# Reading a Two-Helix Binder Against a WG Repeat Protein

The target is a WG repeat-containing protein from Chryseobacterium; the sequence shown may be one domain of it. The binder is a 71-residue minibinder whose contacts come mostly from two helices.

Target sequence: MKKLILFSIFAFFTSQMSAQYKKIYSYGDYKENWALVKTDSGNYGFIDQNKKQIVSPIYSKIEKFGKIHPDFAVVKSVTGLYGLIDKSGNLVTPAEYDKIEVFGNIHPNLAFVKSIAGLYGFIDNKGKEIARPLYLKIGKFDEITKDLALVENYTHGFGMIDTNGKEVLPTTYTLNEIKAKYQ

Starting binder sequence: DEEEEEEEQEKKNLIMFIIFIFKFLLKIFKVIIELKKTDDDDNSEQKSQLLYVLNRLIEDIFIEIKKYASQ

Predicted structure:
């Protein structure tokens, strides 16, 4: 009984620690006191100065902080999908999007996301999904009227969405009807 | 006449809905294939991420089915 339990603990510990990193990169390249690490499978993560794991080495790519937002680094899953980690190493946006656009382009506090189904939504500056990626297209905020963006669904109906993800107008209008409402 | 135009538009909407659902089903199937490739011992977090994506696709398809059925 004791030998079997100890063997199980040892086997579990060994599987967690052995040959975990093929390469450890220089500290400070991404963030002070962080080192990028790479597994034999070619997956990336981060460790601290004590070699404690900060970000599990499960990503095919990790970009530097500040590319799309000062507080986030883009991570890419092995299936080619994008998410965001913060400066504490937390996955604040799960790696589920085909694309995450730069923050501030469509609205100061929002970024467009595109699902693997090819549909658009948006996330906020905390990495939280505010509009599910279910729209064929989303326009920039403030183009037609203040605080609203044009949305188009899969039937090519148009509506208007606010910055909280609420459809102020459902996607049942033509584009001409939308423009007439806000002229 | 106007009634024929409405019926033709509803037929187009049904066709668009069916194509839309089929595209989601193809994406769901692709994720299931990728799930089958993961090694549970060395890839538990990768498997978790793929399961999360699968659940999200299933939720999305049900949201769209519900929207269509309520029209």
């Amino acid at each position: 009984m004791k030998k079997l339990i100890l063997f199980s603990i040892f086997a579990f510990f060994t599987s967690q620690m052995s040959a975990q990193y093929k390469k450890i990169y220089s500290y400070g390249d991404y963030k002070e006191n962080w080192a990028l690490v790479k597994t034999d499978s070619g997956n990336y993560g981060f460790i601290d100065q004590n070699k404690k794991q900060i970000v599990s080495p499960i990503y095919s790519k990790i970009e530097k902080f500040g590319k799309i937002h000062p507080d986030f680094a883009v991570v890419k899953s092995v299936t080619g999908l994008y998410g965001l980690i913060d400066k504490s190493g937390n996955l604040v946006t799960p790696a589920e999007y085909d694309k995450i656009e730069v923050f501030g382009n469509i609205h100061p506090n929002l970024a467009f996301v595109k699902s693997i189904a090819g549909l658009y939504g948006f996330i906020d500056n905390k990495g939280k999904e505010i509009a599910r990626p279910l729209y064929l297209k989303i326009g920039k905020f403030d183009e037609i009227t203040k605080d609203l963006a044009l949305v188009e669904n899969y039937t090519h109906g148009f509506g208007m969405i606010d910055t909280n993800g609420k459809e102020v107008l459902p996607t049942t209008y033509t584009l001409n009807e939308i423009k007439a409402k806000y002229q | 006449d106007e009634e024929e135009e409405e019926e033709e538009q509803e037929k187009k909407n049904l066709i668009m809905f069916i194509i839309f659902i089929f595209k989601f089903l193809l994406k769901i199937f692709k994720v299931i294939i990728e799930l089958k490739k993961t090694d549970d011992d060395d890839n538990s977090e990768q498997k978790s991420q793929l399961l999360y994506v699968l659940n999200r696709l299933i939720e999305d398809i049900f949201i769209e089915i519900k929207k269509y059925a309520s029209q």

The structures are computed models, and every verdict on binding is read from a predicted interface score; nothing here is measured. Each candidate is compared with the reference, the best design so far by prediction.

## The site and the starting contacts

The target's site is mixed. Ile58, Leu81, Leu119 and Leu134 offer greasy strand surface, and Ile116 and Ala117 add a nonpolar loop. Among them sit charged residues: Glu96, Glu129 and Arg132. Tyr154 and Thr155 lie at one edge.

In the starting design, helix 1 of the binder supplies mostly nonpolar contacts. Its Phe20 packs on target Leu119 and Tyr154, and its Phe24 on Ala117 and Leu119. Helix 2 supplies the charges. Binder Arg56 forms salt bridges with target Glu96 and Glu129, while binder Glu59 and Asp60 pair with target Arg132. Exercise for the reader: at each mutation below, guess the result before reading on.

## Helix 2: Phe62 and the charged cluster

The first candidate carries F62P. Phe62 sits in helix 2 of the binder and has no steady contact with the target. F62P, within the binding region of the binder, is predicted to favor binding to the target, so it is carried forward. Pro62 touches nothing on the target either, but the pose shifts. The side chain of binder Lys27 now hydrogen-bonds to the backbone of target Thr79 and packs on Leu81, and Phe24 reaches Ile116. In exchange, Phe24 leaves Leu119, and the contacts of Met16 with Thr155 and Phe17 with Tyr154 are lost. Proline disrupts regular helix hydrogen bonding, so the effect may come through the helix's shape, though the contacts do not settle this.

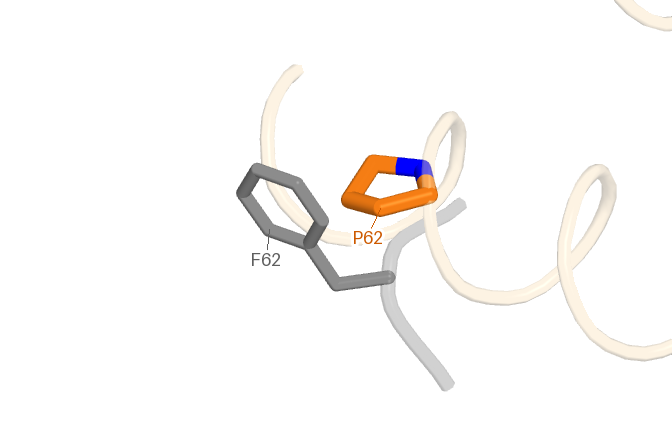
Close-up of F62P, with the old side chain in gray and the new one in orange; target residues would be blue, but none is close enough to be drawn. These views use one predicted model apiece and draw its polar contacts as dashes; the text follows the consensus of the predictions, so the two can differ.

The next candidate is R56D + D60E. In the reference, binder Arg56 packs on target Glu96 and bridges to Glu96 and Glu129, with target Arg132, a like charge, close by. Binder Asp60 forms a salt bridge with Arg132. Binding of the target by this binder after R56D + D60E is predicted to deteriorate sharply, and the reference stays. The model no longer settles on a dependable pose, so new contacts cannot be read. A likely reason is that Asp56 places a negative charge where the target already has two. The share owed to D60E cannot be separated.

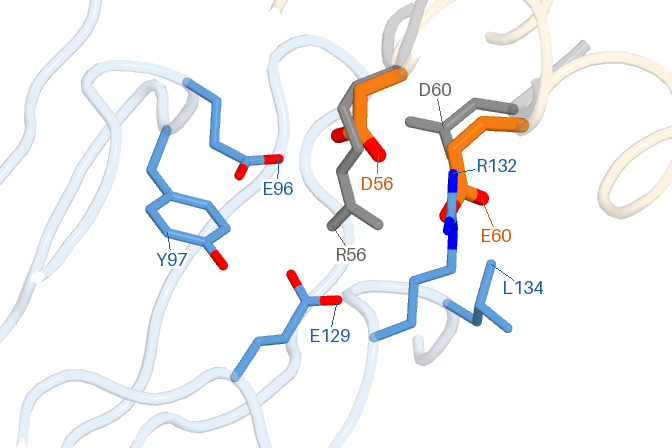
Close-up of R56D + D60E, the variant laid onto the earlier design's pose, with target residues Glu96, Tyr97, Glu129, Arg132 and Leu134.

## Across both helices: Phe20, Gln49 and Lys23

F20Y changes a helix 1 residue that, in the reference, packs on target Ala117, Leu119 and Tyr154. Relative to the reference, F20Y probably binds about the same, and it is not carried forward. Tyr20 keeps no steady contact with the target. The added hydroxyl may suit this nonpolar patch less well, but the lost packing does not show up as a clear predicted cost.

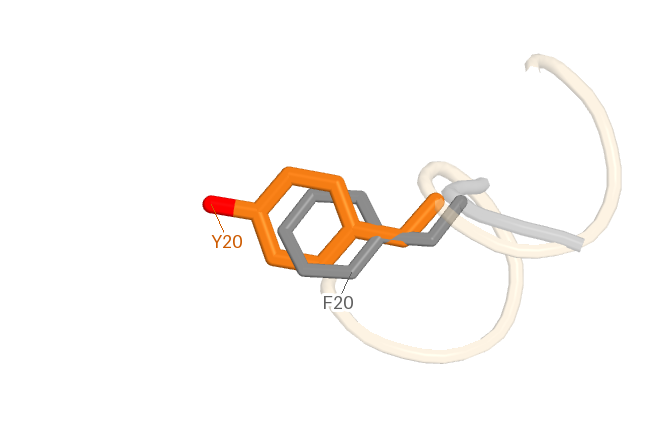
Close-up of F20Y, the old binder laid onto the new pose; no target residue is close enough to be drawn.

Q49Y falls in helix 2. Binder Gln49 hydrogen-bonds to target Tyr59 and packs on Leu91. Q49Y is predicted to disfavor binding to the target strongly, and the reference is kept. No reliable placement emerges for this candidate. Tyrosine is bulkier than glutamine and may not fit the space between these two target residues.

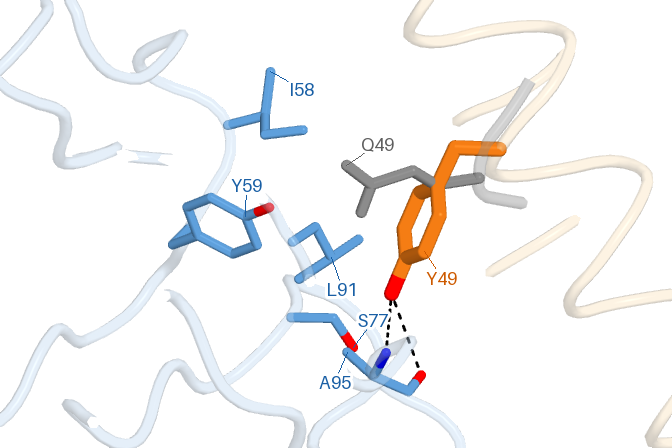
Close-up of Q49Y, with target residues Ile58, Tyr59, Ser77, Leu91 and Ala95.

K23G returns to helix 1, where the side chain of Lys23 makes only slight contact with target Ile116. Binding of the target by this binder after K23G is predicted to deteriorate, so Lys23 remains. Gly23 has no steady target contact. Since little contact was there to lose, the cause may lie partly in the helix itself, which glycine tends to make more flexible.

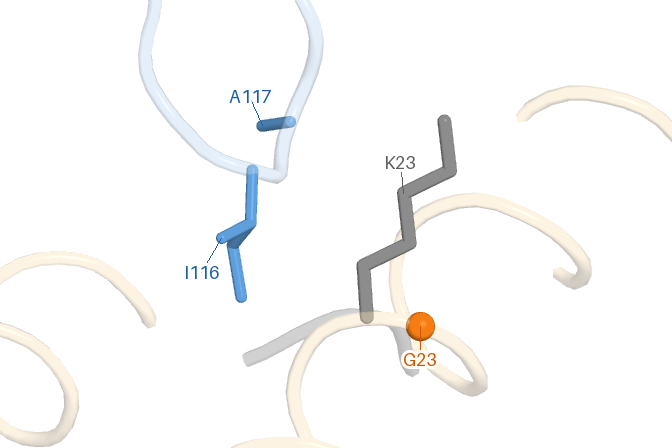
Close-up of K23G, with target residues Ile116 and Ala117.

## The Tyr154 edge, the glutamate pair and the Ala117 patch

Y68I lies near the end of helix 2. Binder Tyr68 packs on target Tyr154 and hydrogen-bonds to it through its own backbone. Relative to the reference, Y68I probably binds about the same, and the reference is unchanged. Ile68 holds no steady contact, so the model seems to tolerate losing this one.

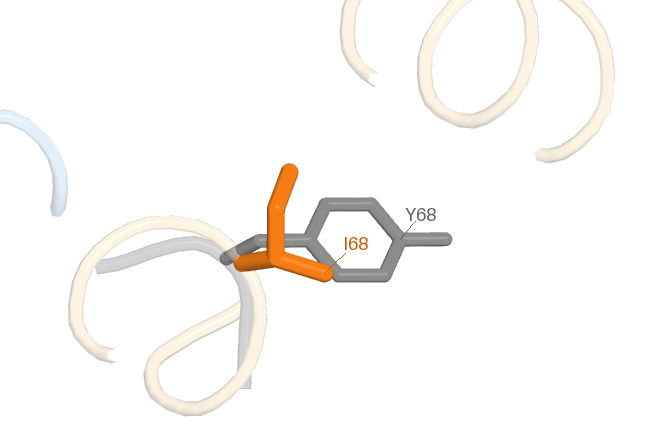
Close-up of Y68I, the old binder laid onto the new pose; no target residue is close enough to be drawn.

The next candidate is R56I + E64Q. Binder Arg56 again holds Glu96 and Glu129 of the target, and binder Glu64 makes a backbone hydrogen bond to Tyr154. R56I + E64Q is predicted to disfavor binding to the target strongly, and neither mutation is kept. Once more the model gives no trustworthy pose. Isoleucine cannot pair with the two target glutamates, which probably matters, although E64Q may contribute.

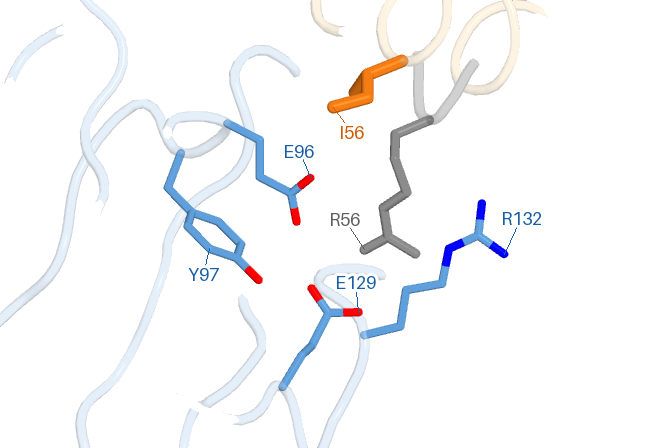
Close-up of R56I, with target residues Glu96, Tyr97, Glu129 and Arg132.

F20M revisits the helix 1 position whose phenylalanine packs on target Ala117, Leu119 and Tyr154. Binding of the target by this binder after F20M is predicted to improve greatly, and F20M joins F62P in the reference. Met20 itself packs only on Ala117. Elsewhere, the side chain of Lys23 gains a hydrogen bond to the backbone of Ile116, Arg56 packs on Arg132, and Ile63 packs on Tyr154. Methionine is nonpolar like phenylalanine but more flexible, which may let the neighboring residues settle better; tyrosine, rigid and more polar, brings no such gain.

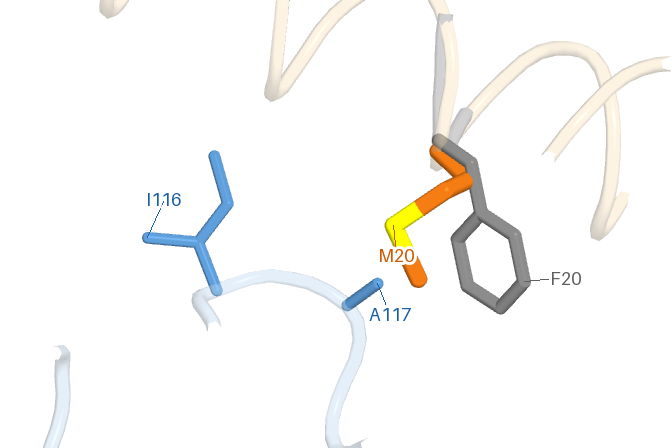
Close-up of F20M, the old binder laid onto the new pose, with target residues Ile116 and Ala117.

## Val78, Arg132 and the loop beside Ile58

E34N sits toward the end of helix 1, where Glu34 packs on target Val78. Relative to the reference, E34N probably binds much worse, and it is dropped. Asn34 still packs on Val78. The losses are elsewhere: Lys23 gives up its contacts with Ile116, and Glu59 no longer packs on Arg132. The local contacts do not explain so large a predicted drop.

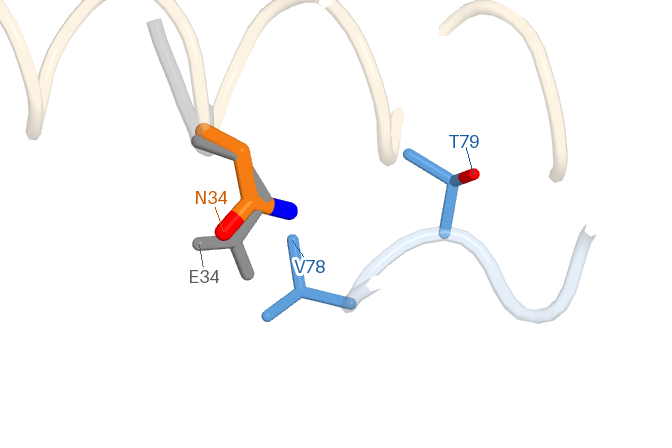
Close-up of E34N, with target residues Val78 and Thr79.

D60W changes the helix 2 aspartate that forms a salt bridge with target Arg132. D60W is predicted to disfavor binding to the target strongly, and Asp60 stays. The model finds no convincing pose. Tryptophan is large and uncharged, so it cannot replace the salt bridge and may also crowd the site.

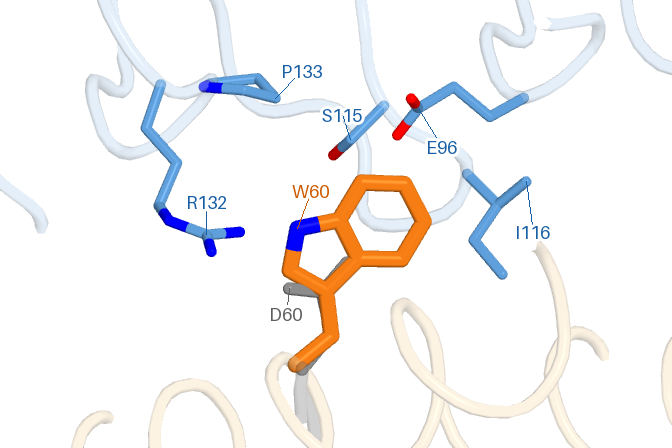
Close-up of D60W, with target residues Glu96, Ser115, Ile116, Arg132 and Pro133.

N43I is in the loop between the helices, where Asn43 only grazes target Ile58. Binding of the target by this binder after N43I is predicted to deteriorate, and the reference stands. Ile43 does pack on Ile58, as one expects of two greasy side chains, and the side chain of Lys67 gains a hydrogen bond to the backbone of Leu134. Yet Lys23 loses its hydrogen bond to Ile116, and Arg56 and Glu59 stop packing on Arg132. A local gain need not be a net gain.

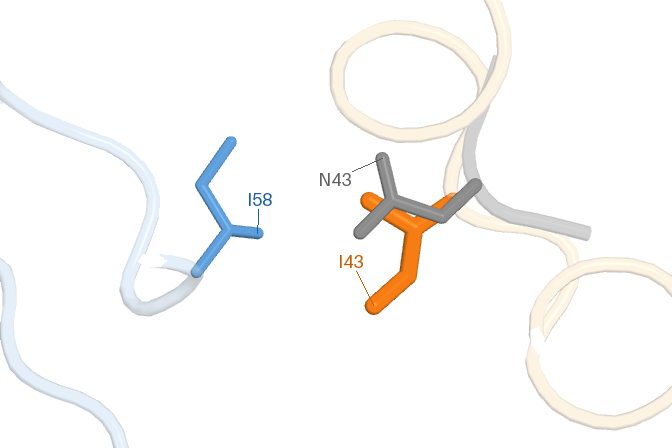
Close-up of N43I, with target residue Ile58.

## The end of helix 2: Glu64, Lys67 and Ile63

E64P replaces a glutamate that, in the present reference, makes only marginal contact with target Ala117 and Leu119. Relative to the reference, E64P probably binds about the same, and it is not adopted. Pro64 has no steady contact. Ile63 gains packing on Leu119, while Arg56 and Glu59 lose theirs on Arg132, a mixed exchange that fits a neutral prediction.

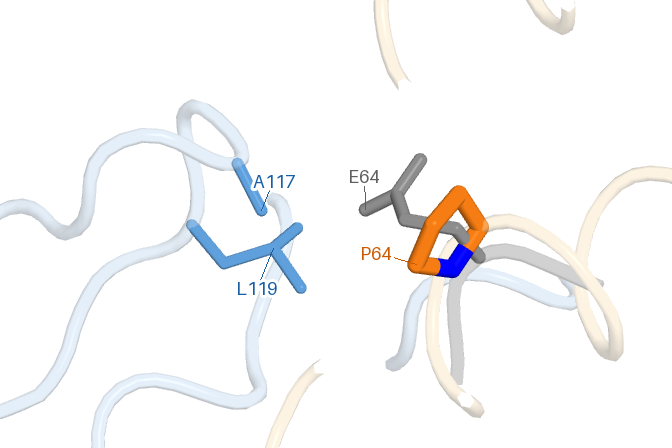
Close-up of E64P, with target residues Ala117 and Leu119.

E64D tests the same glutamate with a shorter side chain of the same charge. E64D is predicted to disfavor binding to the target, and Glu64 remains. Asp64 gains a backbone hydrogen bond to Tyr154, and Tyr68 gains both a backbone hydrogen bond to Tyr154 and packing on it. Against this, Lys23 loses its hydrogen bond to Ile116, and Arg56 and Glu59 lose their packing on Arg132. The contacts alone do not say why the losses should outweigh the gains.

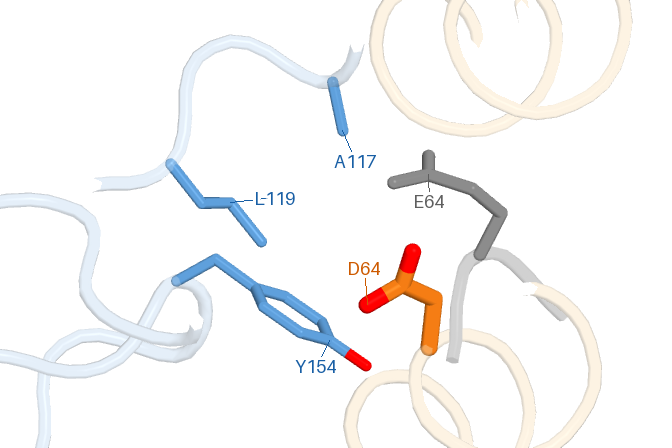
Close-up of E64D, with target residues Ala117, Leu119 and Tyr154.

E64I + K67I changes Glu64 together with Lys67, which packs on target Tyr154. Binding of the target by this binder after E64I + K67I is predicted to improve, and both mutations enter the reference. Ile64 packs on Tyr154 and hydrogen-bonds to it through its backbone, while Ile67 packs on Asn153 and Tyr154. Farther off, Gln9 hydrogen-bonds to His156 and Met16 packs on Leu136 and Tyr154, though Lys23, Tyr52 and Arg56 each lose a contact. Two nonpolar side chains probably suit the tyrosine's aromatic face, but the pair was not split, so neither earns the credit alone.

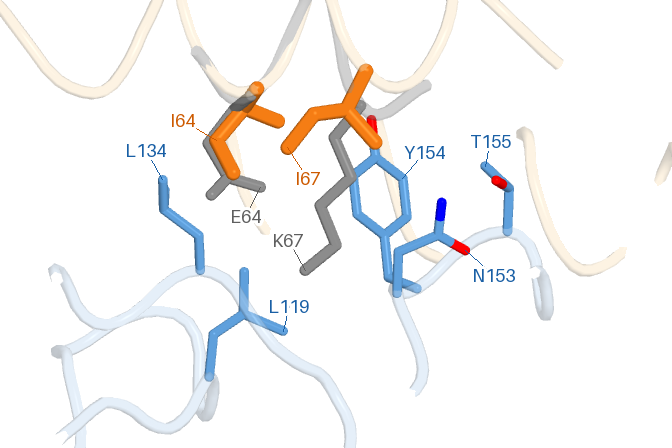
Close-up of E64I + K67I, the old binder laid onto the new pose, with target residues Leu119, Leu134, Asn153, Tyr154 and Thr155.

I63L swaps one nonpolar residue for another of the same size. Binder Ile63 packs on target Arg132 and Leu134. Relative to the reference, I63L probably binds about the same, and Ile63 is retained. Leu63 packs on the same two residues, consistent with the close similarity of the side chains.

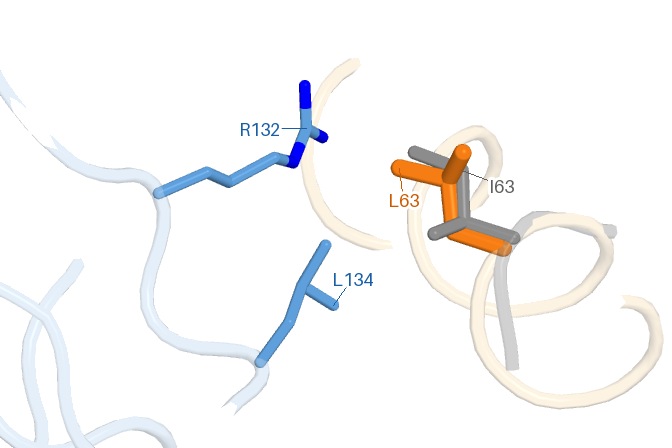
Close-up of I63L, with target residues Arg132 and Leu134.

## The assembled interface

The overall best by prediction carries F62P, F20M, E64I and K67I. It is predicted to bind far better than the starting design, and the model places it with confidence.

Final binder sequence: DEEEEEEEQEKKNLIMFIIMIFKFLLKIFKVIIELKKTDDDDNSEQKSQLLYVLNRLIEDIPIIIKIYASQ

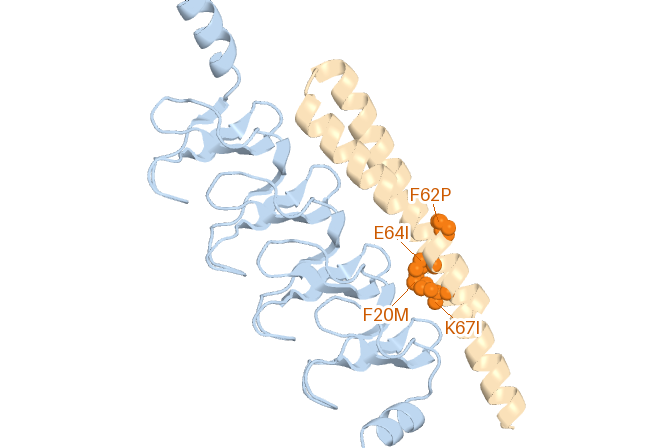
The whole final complex, with the target in pale blue, the binder in pale orange, and the side chains that differ from the start as orange spheres.

## What this target wants from a binder

The predictions favor a binder that matches the target's charges in the middle of helix 2 and covers its greasy surface on either side. Position 56 appears to need a positive side chain facing target Glu96 and Glu129; both replacements fare much worse, though each came with a second mutation. Position 60 favors aspartate opposite Arg132, with tryptophan the clearest thing to avoid. Position 49 favors glutamine, which can hydrogen-bond to Tyr59, over a bulky tyrosine.

On helix 1, position 20 favors flexible, nonpolar methionine near Ala117, and position 23 favors lysine over glycine beside Ile116. Position 34 favors glutamate over asparagine, for reasons the contacts leave open.

Near Tyr154, isoleucines at 64 and 67 are favored as a pair. At 64, aspartate is disfavored and proline is neutral. Position 63 accepts either isoleucine or leucine, and position 68 seemed tolerant when tested in an earlier reference. Proline at 62 helps without touching the target, while isoleucine at 43 gains a contact and still loses ground. The general lesson is to judge a mutation by the whole predicted interface, not by its own contacts alone.